# Side-chain swaps in a nanobody designed against LolA

The target is the outer membrane lipoprotein carrier protein LolA from Treponema.

Target sequence: MKKNITTILFVLISSFCFSQNITTAGDFFSSVSDRYAQIQDYIVDMNITVGSSTQQATAMFKRPDKLRLDFKSPAEQCIVFNGNTLSIYLPQYRTILTQDVEQSNAGGSSLATPQGLSLIKRGYTIQYDATSAPQPLEEGSSENVIILLMNRKSATETFKTLRVMIYPDGKLIRRIEAIPVSGGKITFDFYNYRINAGVGSKNFVFDAPSTAKSFNDFLFVD

Starting nanobody, numbered sequentially along the chain: EVQLLESGGGEVQPGGSLRLSCAASGFRFSRSQFSWYRQAPGKQREWVSVIDFIGQTAYAESVKGRFTISRDNAKNTLYLQMSSLRAEDTAVYYCAKTDNVVPFFVGKAPVYWGQGTLVTVKP

Predicted starting complex, target first:
Amino acid sequence: MKKNITTILFVLISSFCFSQNITTAGDFFSSVSDRYAQIQDYIVDMNITVGSSTQQATAMFKRPDKLRLDFKSPAEQCIVFNGNTLSIYLPQYRTILTQDVEQSNAGGSSLATPQGLSLIKRGYTIQYDATSAPQPLEEGSSENVIILLMNRKSATETFKTLRVMIYPDGKLIRRIEAIPVSGGKITFDFYNYRINAGVGSKNFVFDAPSTAKSFNDFLFVD
Amino acid sequence: EVQLLESGGGEVQPGGSLRLSCAASGFRFSRSQFSWYRQAPGKQREWVSVIDFIGQTAYAESVKGRFTISRDNAKNTLYLQMSSLRAEDTAVYYCAKTDNVVPFFVGKAPVYWGQGTLVTVKP
Repeated sequence: MKKNITTILFVLISSFCFSQNITTAGDFFSSVSDRYAQIQDYIVDMNITVGSSTQQATAMFKRPDKLRLDFKSPAEQCIVFNGNTLSIYLPQYRTILTQDVEQSNAGGSSLATPQGLSLIKRGYTIQYDATSAPQPLEEGSSENVIILLMNRKSATETFKTLRVMIYPDGKLIRRIEAIPVSGGKITFDFYNYRINAGVGSKNFVFDAPSTAKSFNDFLFVD
Repeated sequence: EVQLLESGGGEVQPGGSLRLSCAASGFRFSRSQFSWYRQAPGKQREWVSVIDFIGQTAYAESVKGRFTISRDNAKNTLYLQMSSLRAEDTAVYYCAKTDNVVPFFVGKAPVYWGQGTLVTVKP
């Protein structure tokens, strides 16, 4: 009877299929990080929520590390990182904040960038939040995401925990819920990605009214 | 040394008002960020409000519209004006000095705490 050869072949095929379906949270996050590393630039719409307050912005990224946020709410508010200097215009207070960023302090400027994801990979444990399967972003949502739960490895990290919600197919970040060491939870929402849109370097030149009051070195407490 | 001293707690009827103060010393008050936290009996300490050195504020959802954080840089004093008080606002209130932050940056330095002041809203 020649059935034994066929049975062995089916068992071997089944073993290969099972092993290919298991992805660790760390490997999944690495694939997301690899996706972002291939991006030359992007434009994305953002909401930033703290407690009952939500700000709305459009973000522009350009490799290797340039970032610009233009706020719709509050209007005219702007954040620019040009690779060396972080500059912020707060129109409600007629105030400019600047910080020259040495390499060790630049890592927390944006989480949804190649540099931000690299810092997360080094500084945080990463696991699936309950399931590795796609699930709705929230009750009633038509958007499905994979949710990662991250805890800091060291007290030197800016956030104690992160929940990162990622589109499974495109591997783009949809939401980050961040719990800082102090203060309330911060929620970052990202939508309407425009990948490799041809963002020019001119977008990262900071420009603000000359009448605004300037504060330098605002991040560090003596 | 950093020092934070809360005052102004006490007993109040539901719907009443109190103003908490936090006297600060040992650092540059005008360049510092401050928060209020509270801890009800048997519960974890929770964030209430924050004010940065330029005057931007944020509030926990449970207190927005009823509480107002403010600062007086000339007096090195932080305030929390509480109104429309409810029984669930009963807690020890703490002021805290935190790192300066902007909308998406959060500091890494140790948080310094005051001793706390008790607020009791009678049922």

All structures and binding outcomes here come from computed predictions, not from measurements.

## What does Y59→H/V102→W do?

Predicted affinity holds about level, so the starting design remains the incumbent. In CDR3, V102 rests against target I88 and F218, while the larger tryptophan keeps I88 and trades F218 for I79, L90 and L97. The binder's F104 loses target I79 and picks up I186, so the packing may be redistributed more than improved. Position 59 in CDR2 makes no steady contact with either side chain.

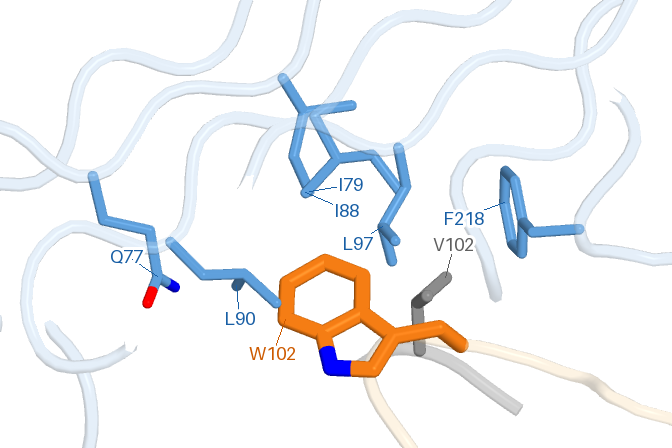
V102→W near target I79, I88, L90, L97 and F218, with the old side chain gray, the new one orange and target residues blue. Throughout, dashed lines are the polar contacts of just the one model drawn; the description keeps to bonds found in a majority of the models.

## How does N100→D/V102→F/F104→W fare?

Computed binding goes down. In the incumbent's CDR3, N100 hydrogen-bonds to the backbone of target F218, V102 meets I88 and F218, and F104 meets I79 and F188. The variant cannot be placed reliably, so the effects of the new charge and the two larger side chains remain unresolved.

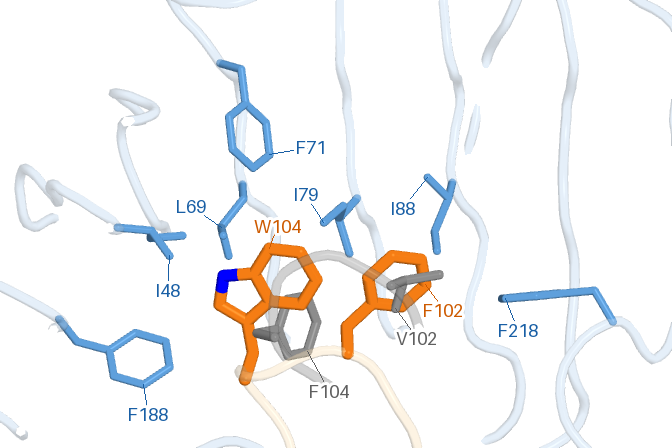
V102→F and F104→W among target I79, I88, F188 and F218.

## What happens with I54→W?

The modelled interface deteriorates. I54 in CDR2 sits against target L90, Y93 and T95. Tryptophan may be too bulky for that spot, though there is no dependable pose to confirm it.

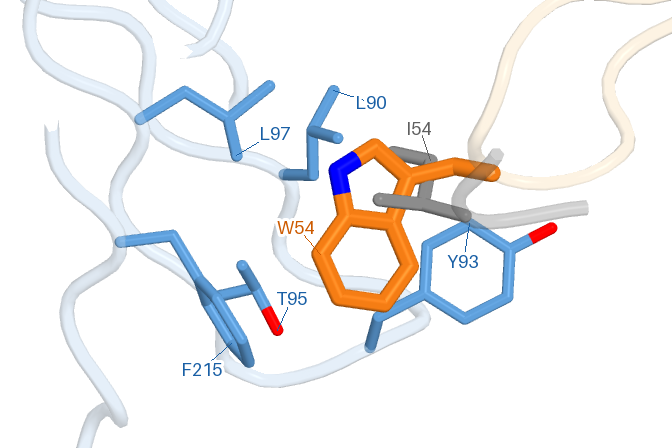
I54→W beside target L90, Y93 and T95.

## What comes of F53→Y?

This variant is expected to be a weaker binder. The CDR2 ring keeps target F215 and F218 and adds L97, while the binder's I54 loses target Y93 and its F104 changes partners. The contacts do not clearly explain the decline, but a hydroxyl may be costly in such nonpolar surroundings.

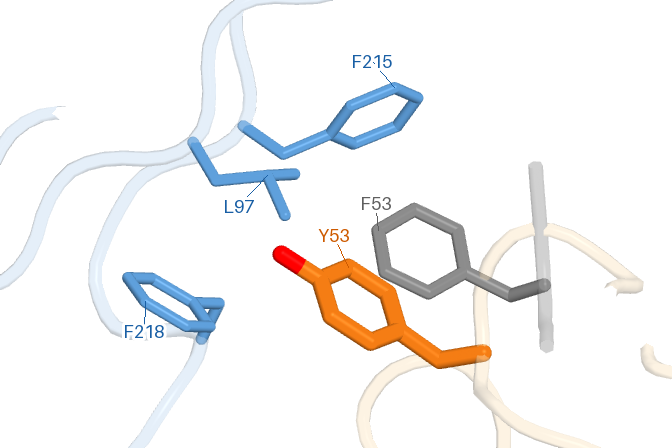
F53→Y with target L97, F215 and F218.

## Where does F53→E/K97→L lead?

Predicted affinity falls steeply, and no trustworthy pose emerges. Glutamate puts a charge where the binder's ring lay against target F215 and F218, a likely mismatch. K97 in CDR3 has no steady target contact, but its replacement could also contribute.

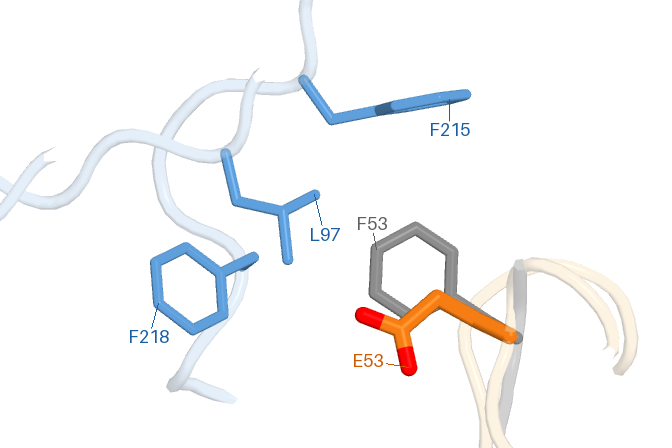
F53→E near target L97, F215 and F218, with the variant laid onto the earlier design's pose.

## What is the effect of G55→A?

Computed binding is essentially unchanged, and the swap is not kept. The backbone of G55 in CDR2 hydrogen-bonds to target Y93, which alanine only grazes. Framework Y37 gains a hydrogen bond to target S182 while the binder's V102 loses target F218, so gains and losses may cancel.

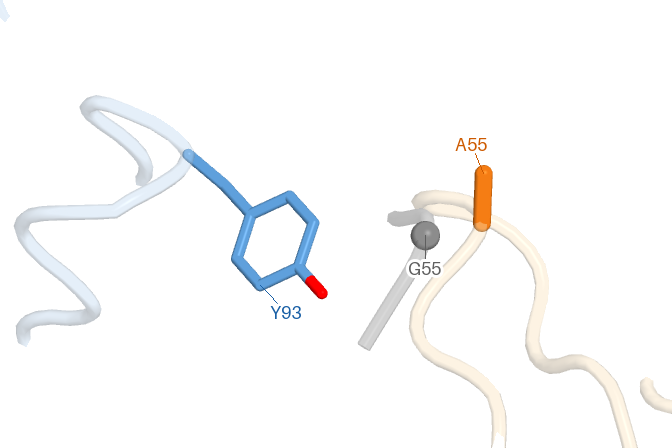
G55→A next to target Y93.

## How does F105→L/A109→D turn out?

The modelled interface improves, and this pair of CDR3 swaps gives a new incumbent. A109 has no steady partner, whereas aspartate forms a salt bridge with target R152 and lies against V181. Leucine at 105 gives up the phenylalanine's contacts with target L86 and G108. The charge pair is a plausible source of the gain, although neither swap is tested alone.

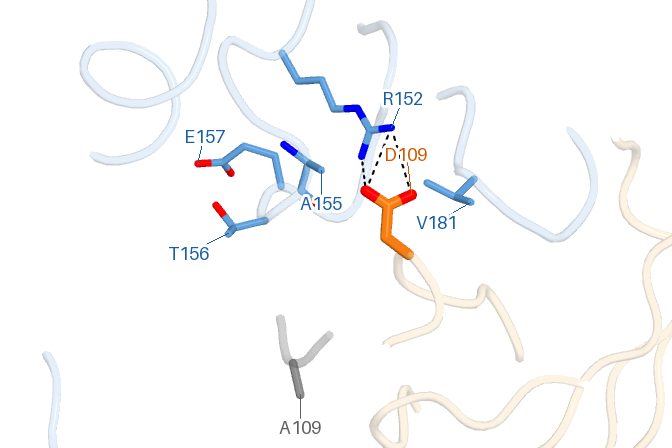
A109→D near target R152 and V181, with the old binder laid onto the new pose.

## What follows from S32→Y/D99→N/F104→W?

Computed binding goes down sharply. Neither S32 in CDR1 nor D99 in CDR3 has a steady contact in the incumbent, while F104 leans on target I48 and I186. With the variant's placement uncertain, the contacts cannot say which swap is responsible.

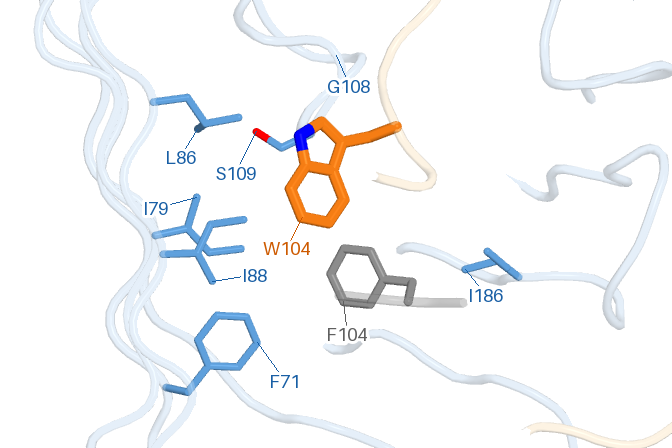
F104→W near target F71, I79, I88 and I186, with the variant laid onto the earlier design's pose.

## What does R28→F/F53→I/V106→Y do?

The result is expected to be a far weaker binder, and it has no reliable pose. Each swap alters an existing contact: CDR1's R28 with target V221, F53 with target F215 and F218, and CDR3's V106 with target P180 and I186. Losing the flat ring at 53 or adding bulk at 106 could spoil the fit.

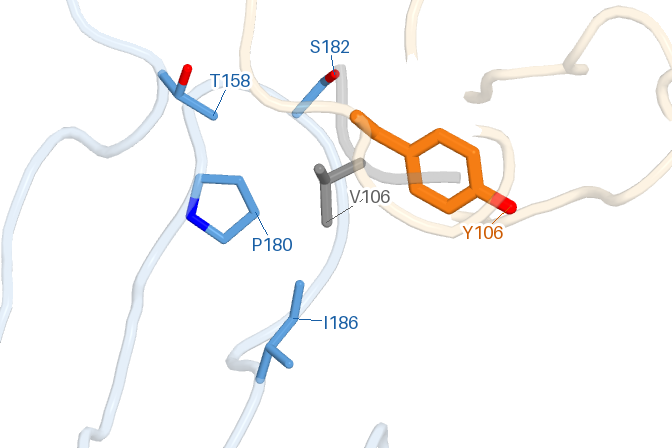
V106→Y beside target T158, P180, S182 and I186.

## What happens with P103→L?

Predicted affinity rises, and the swap is carried forward. Proline at this CDR3 position touches target I79, while leucine also reaches I88 and A106. The binder's N100 gains contact with target L219 as well. The longer nonpolar side chain probably covers this hydrophobic surface better, and releasing proline's backbone constraint may help.

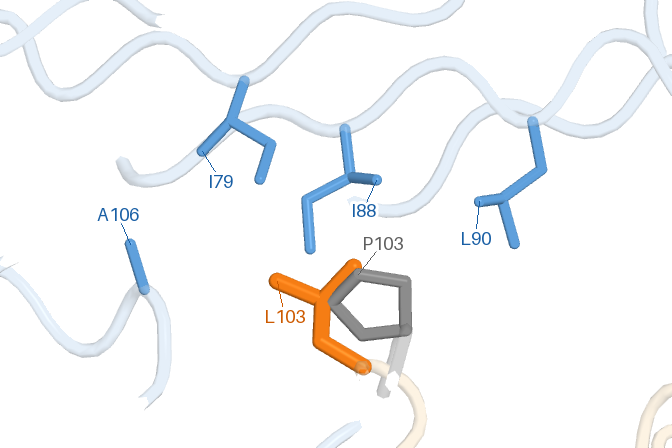
P103→L with target I79, I88, L90 and A106.

## How does I54→L/L103→G/G107→S fare?

The modelled interface deteriorates badly, leaving no credible pose. Glycine removes the side chain that has just reached target I88 and A106, and it may loosen the loop. That makes it a reasonable suspect, but the round also alters I54, which meets target Y93 and F215, and G107, which skims the target around V181.

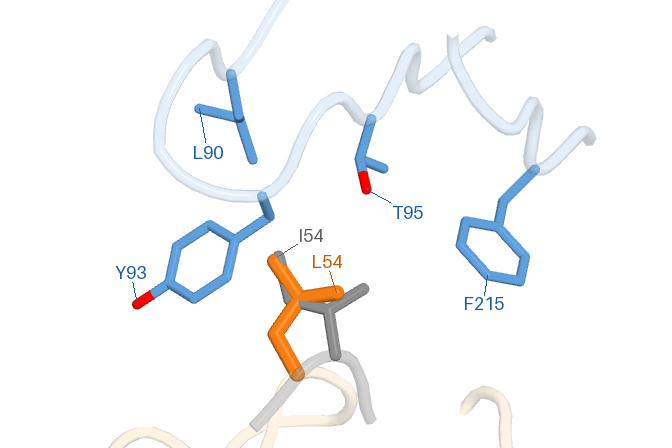
I54→L near target L90, Y93, T95 and F215.

## What comes of F104→W/G107→S/K108→S?

Computed binding goes up, and all three CDR3 swaps join the incumbent. Tryptophan keeps the phenylalanine's contacts with target I48, I186 and F188 and adds a hydrogen bond to Q55, as its ring NH allows. S107 stays peripheral, S108 keeps target T156 but loses T158, and the binder's D109 gains a backbone hydrogen bond with target A155.

F104→W and G107→S both appear in earlier losing rounds, so a losing combination need not rule out its individual members.

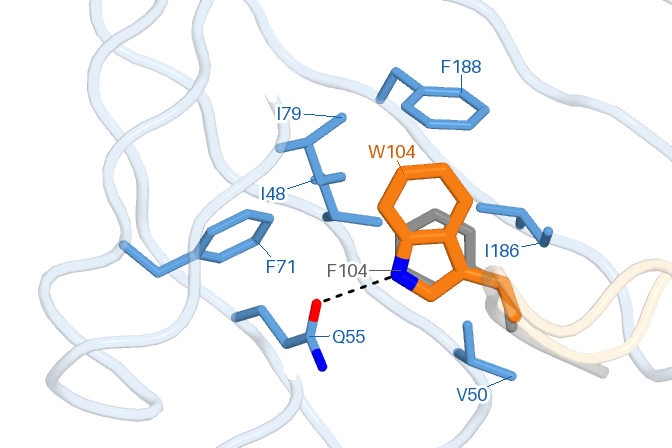
F104→W among target I48, Q55, I186 and F188.

## Where does I54→V/D99→N/V102→L lead?

This design is expected to be a stronger binder and becomes the incumbent. N99 hydrogen-bonds to target S182, where aspartate had no steady contact. V54 keeps target Y93 and exchanges L97 for L90, while L102 keeps target L97 and exchanges F218 for I88.

The pose also shifts. The binder's Y37 and Q56 gain hydrogen bonds to the target's G183 backbone and Q55, respectively, while its R31 loses one to target N216 and its F53 leaves target F215. The gain may reflect this whole reseating.

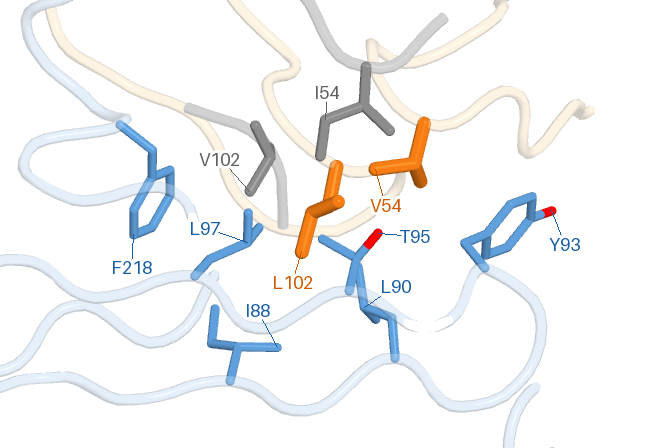
I54→V and V102→L near target I88, L90, Y93, L97 and F218.

## What is the effect of F34→M/G55→Y/P110→T?

Predicted affinity falls a long way. Positions 34 in CDR1 and 110 in CDR3 lack steady target contacts before and after, and tyrosine at 55 only brushes target Y93, as glycine does. The binder's N99 loses its hydrogen bond to target S182, which suggests an indirect effect on loop shape.

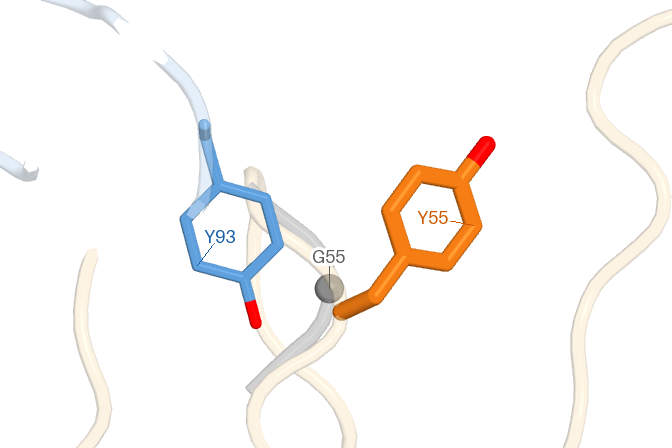
G55→Y beside target Y93.

## How does N99→G/L103→V/D109→T turn out?

Computed binding goes down heavily, and the variant has no dependable placement. In the incumbent's shifted pose, L103 only skims target V50, S53 and I186, and D109 just reaches target L219. Removing the N99 side chain, and presumably its bond to target S182, is therefore a plausible cause, though it is not isolated.

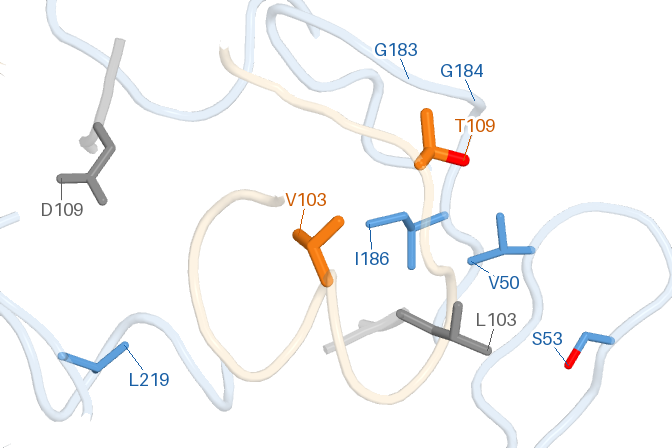
L103→V and D109→T near target V50, S53, I186 and L219.

## What follows from K97→D/L103→I?

The modelled interface deteriorates greatly. The binder's K97 lies at the fringe of target D222, so reversing its charge could introduce repulsion. Neither new side chain finds a steady partner, the pose moves, and the binder loses both R31's contact with target V221 and N99's bond to target S182.

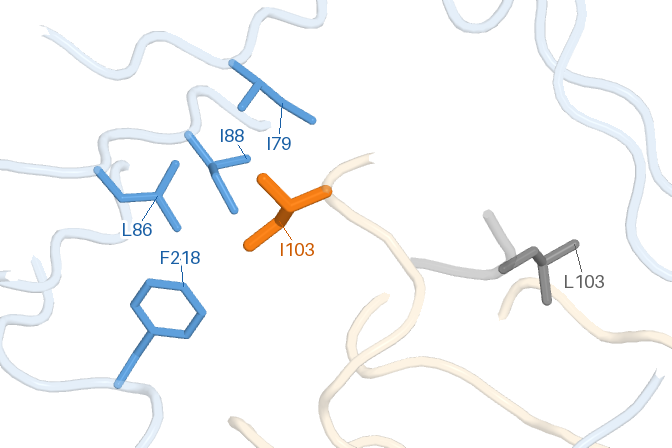
L103→I near target I79, L86, I88 and F218, with the old binder laid onto the new pose.

## What does S32→Y do?

Predicted affinity falls, and the incumbent stays. Tyrosine hydrogen-bonds to target D222, which serine scarcely reaches, and framework W47 gains target V50. However, the bond from the binder's N99 to target S182 disappears, so the new contacts apparently do not repay what they disturb.

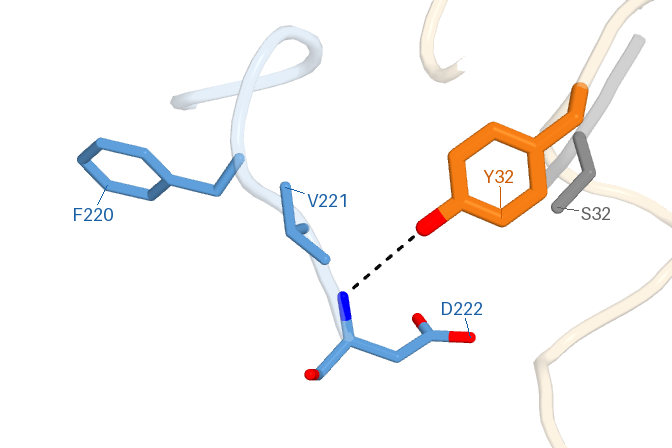
S32→Y with target F220, V221 and D222.

## Which design comes out on top?

The best carries I54→V/D99→N/V102→L/P103→L/F104→W/F105→L/G107→S/K108→S/A109→D. It is expected to be a far stronger binder than the starting nanobody, and its interface is predicted with confidence.

Final sequence: EVQLLESGGGEVQPGGSLRLSCAASGFRFSRSQFSWYRQAPGKQREWVSVIDFVGQTAYAESVKGRFTISRDNAKNTLYLQMSSLRAEDTAVYYCAKTNNVLLWLVSSDPVYWGQGTLVTVKP

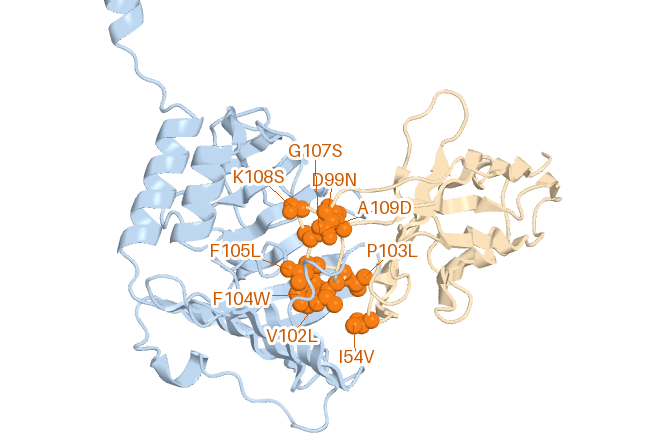
The final complex, with the target pale blue, the binder pale orange and side chains that differ from the start as orange spheres.

## What does LolA want from a binder?

The predictions favor a largely nonpolar CDR3 against the target's hydrophobic strands and neighboring loops. L102 meets target I88 and L97, W104 meets target I48 and I79 while hydrogen-bonding to Q55, V101 and L105 cover target F218, and V106 rests on target T158 and P180. Leucine at 103 is the only swap that helps when tested alone, although its contacts fade after the pose shifts. In CDR2, the favored side chains are phenylalanine at 53, against target L97, and a compact aliphatic one at 54, against target L90 and Y93.

Hydrogen bonds appear to position this packing: binder N99 to target S182, Y37 to the target's G183 backbone, Q56 to target Q55, and the Y59 backbone to target S52. Once the N99 bond has formed, every variant that loses it has lower predicted affinity.

The predictions disfavor a hydroxyl at 53, tryptophan at 54 and tyrosine at 32. Acidic residues at 53 or 97 and glycine at 99 or 103 also look unfavorable, though that evidence comes only from combined swaps.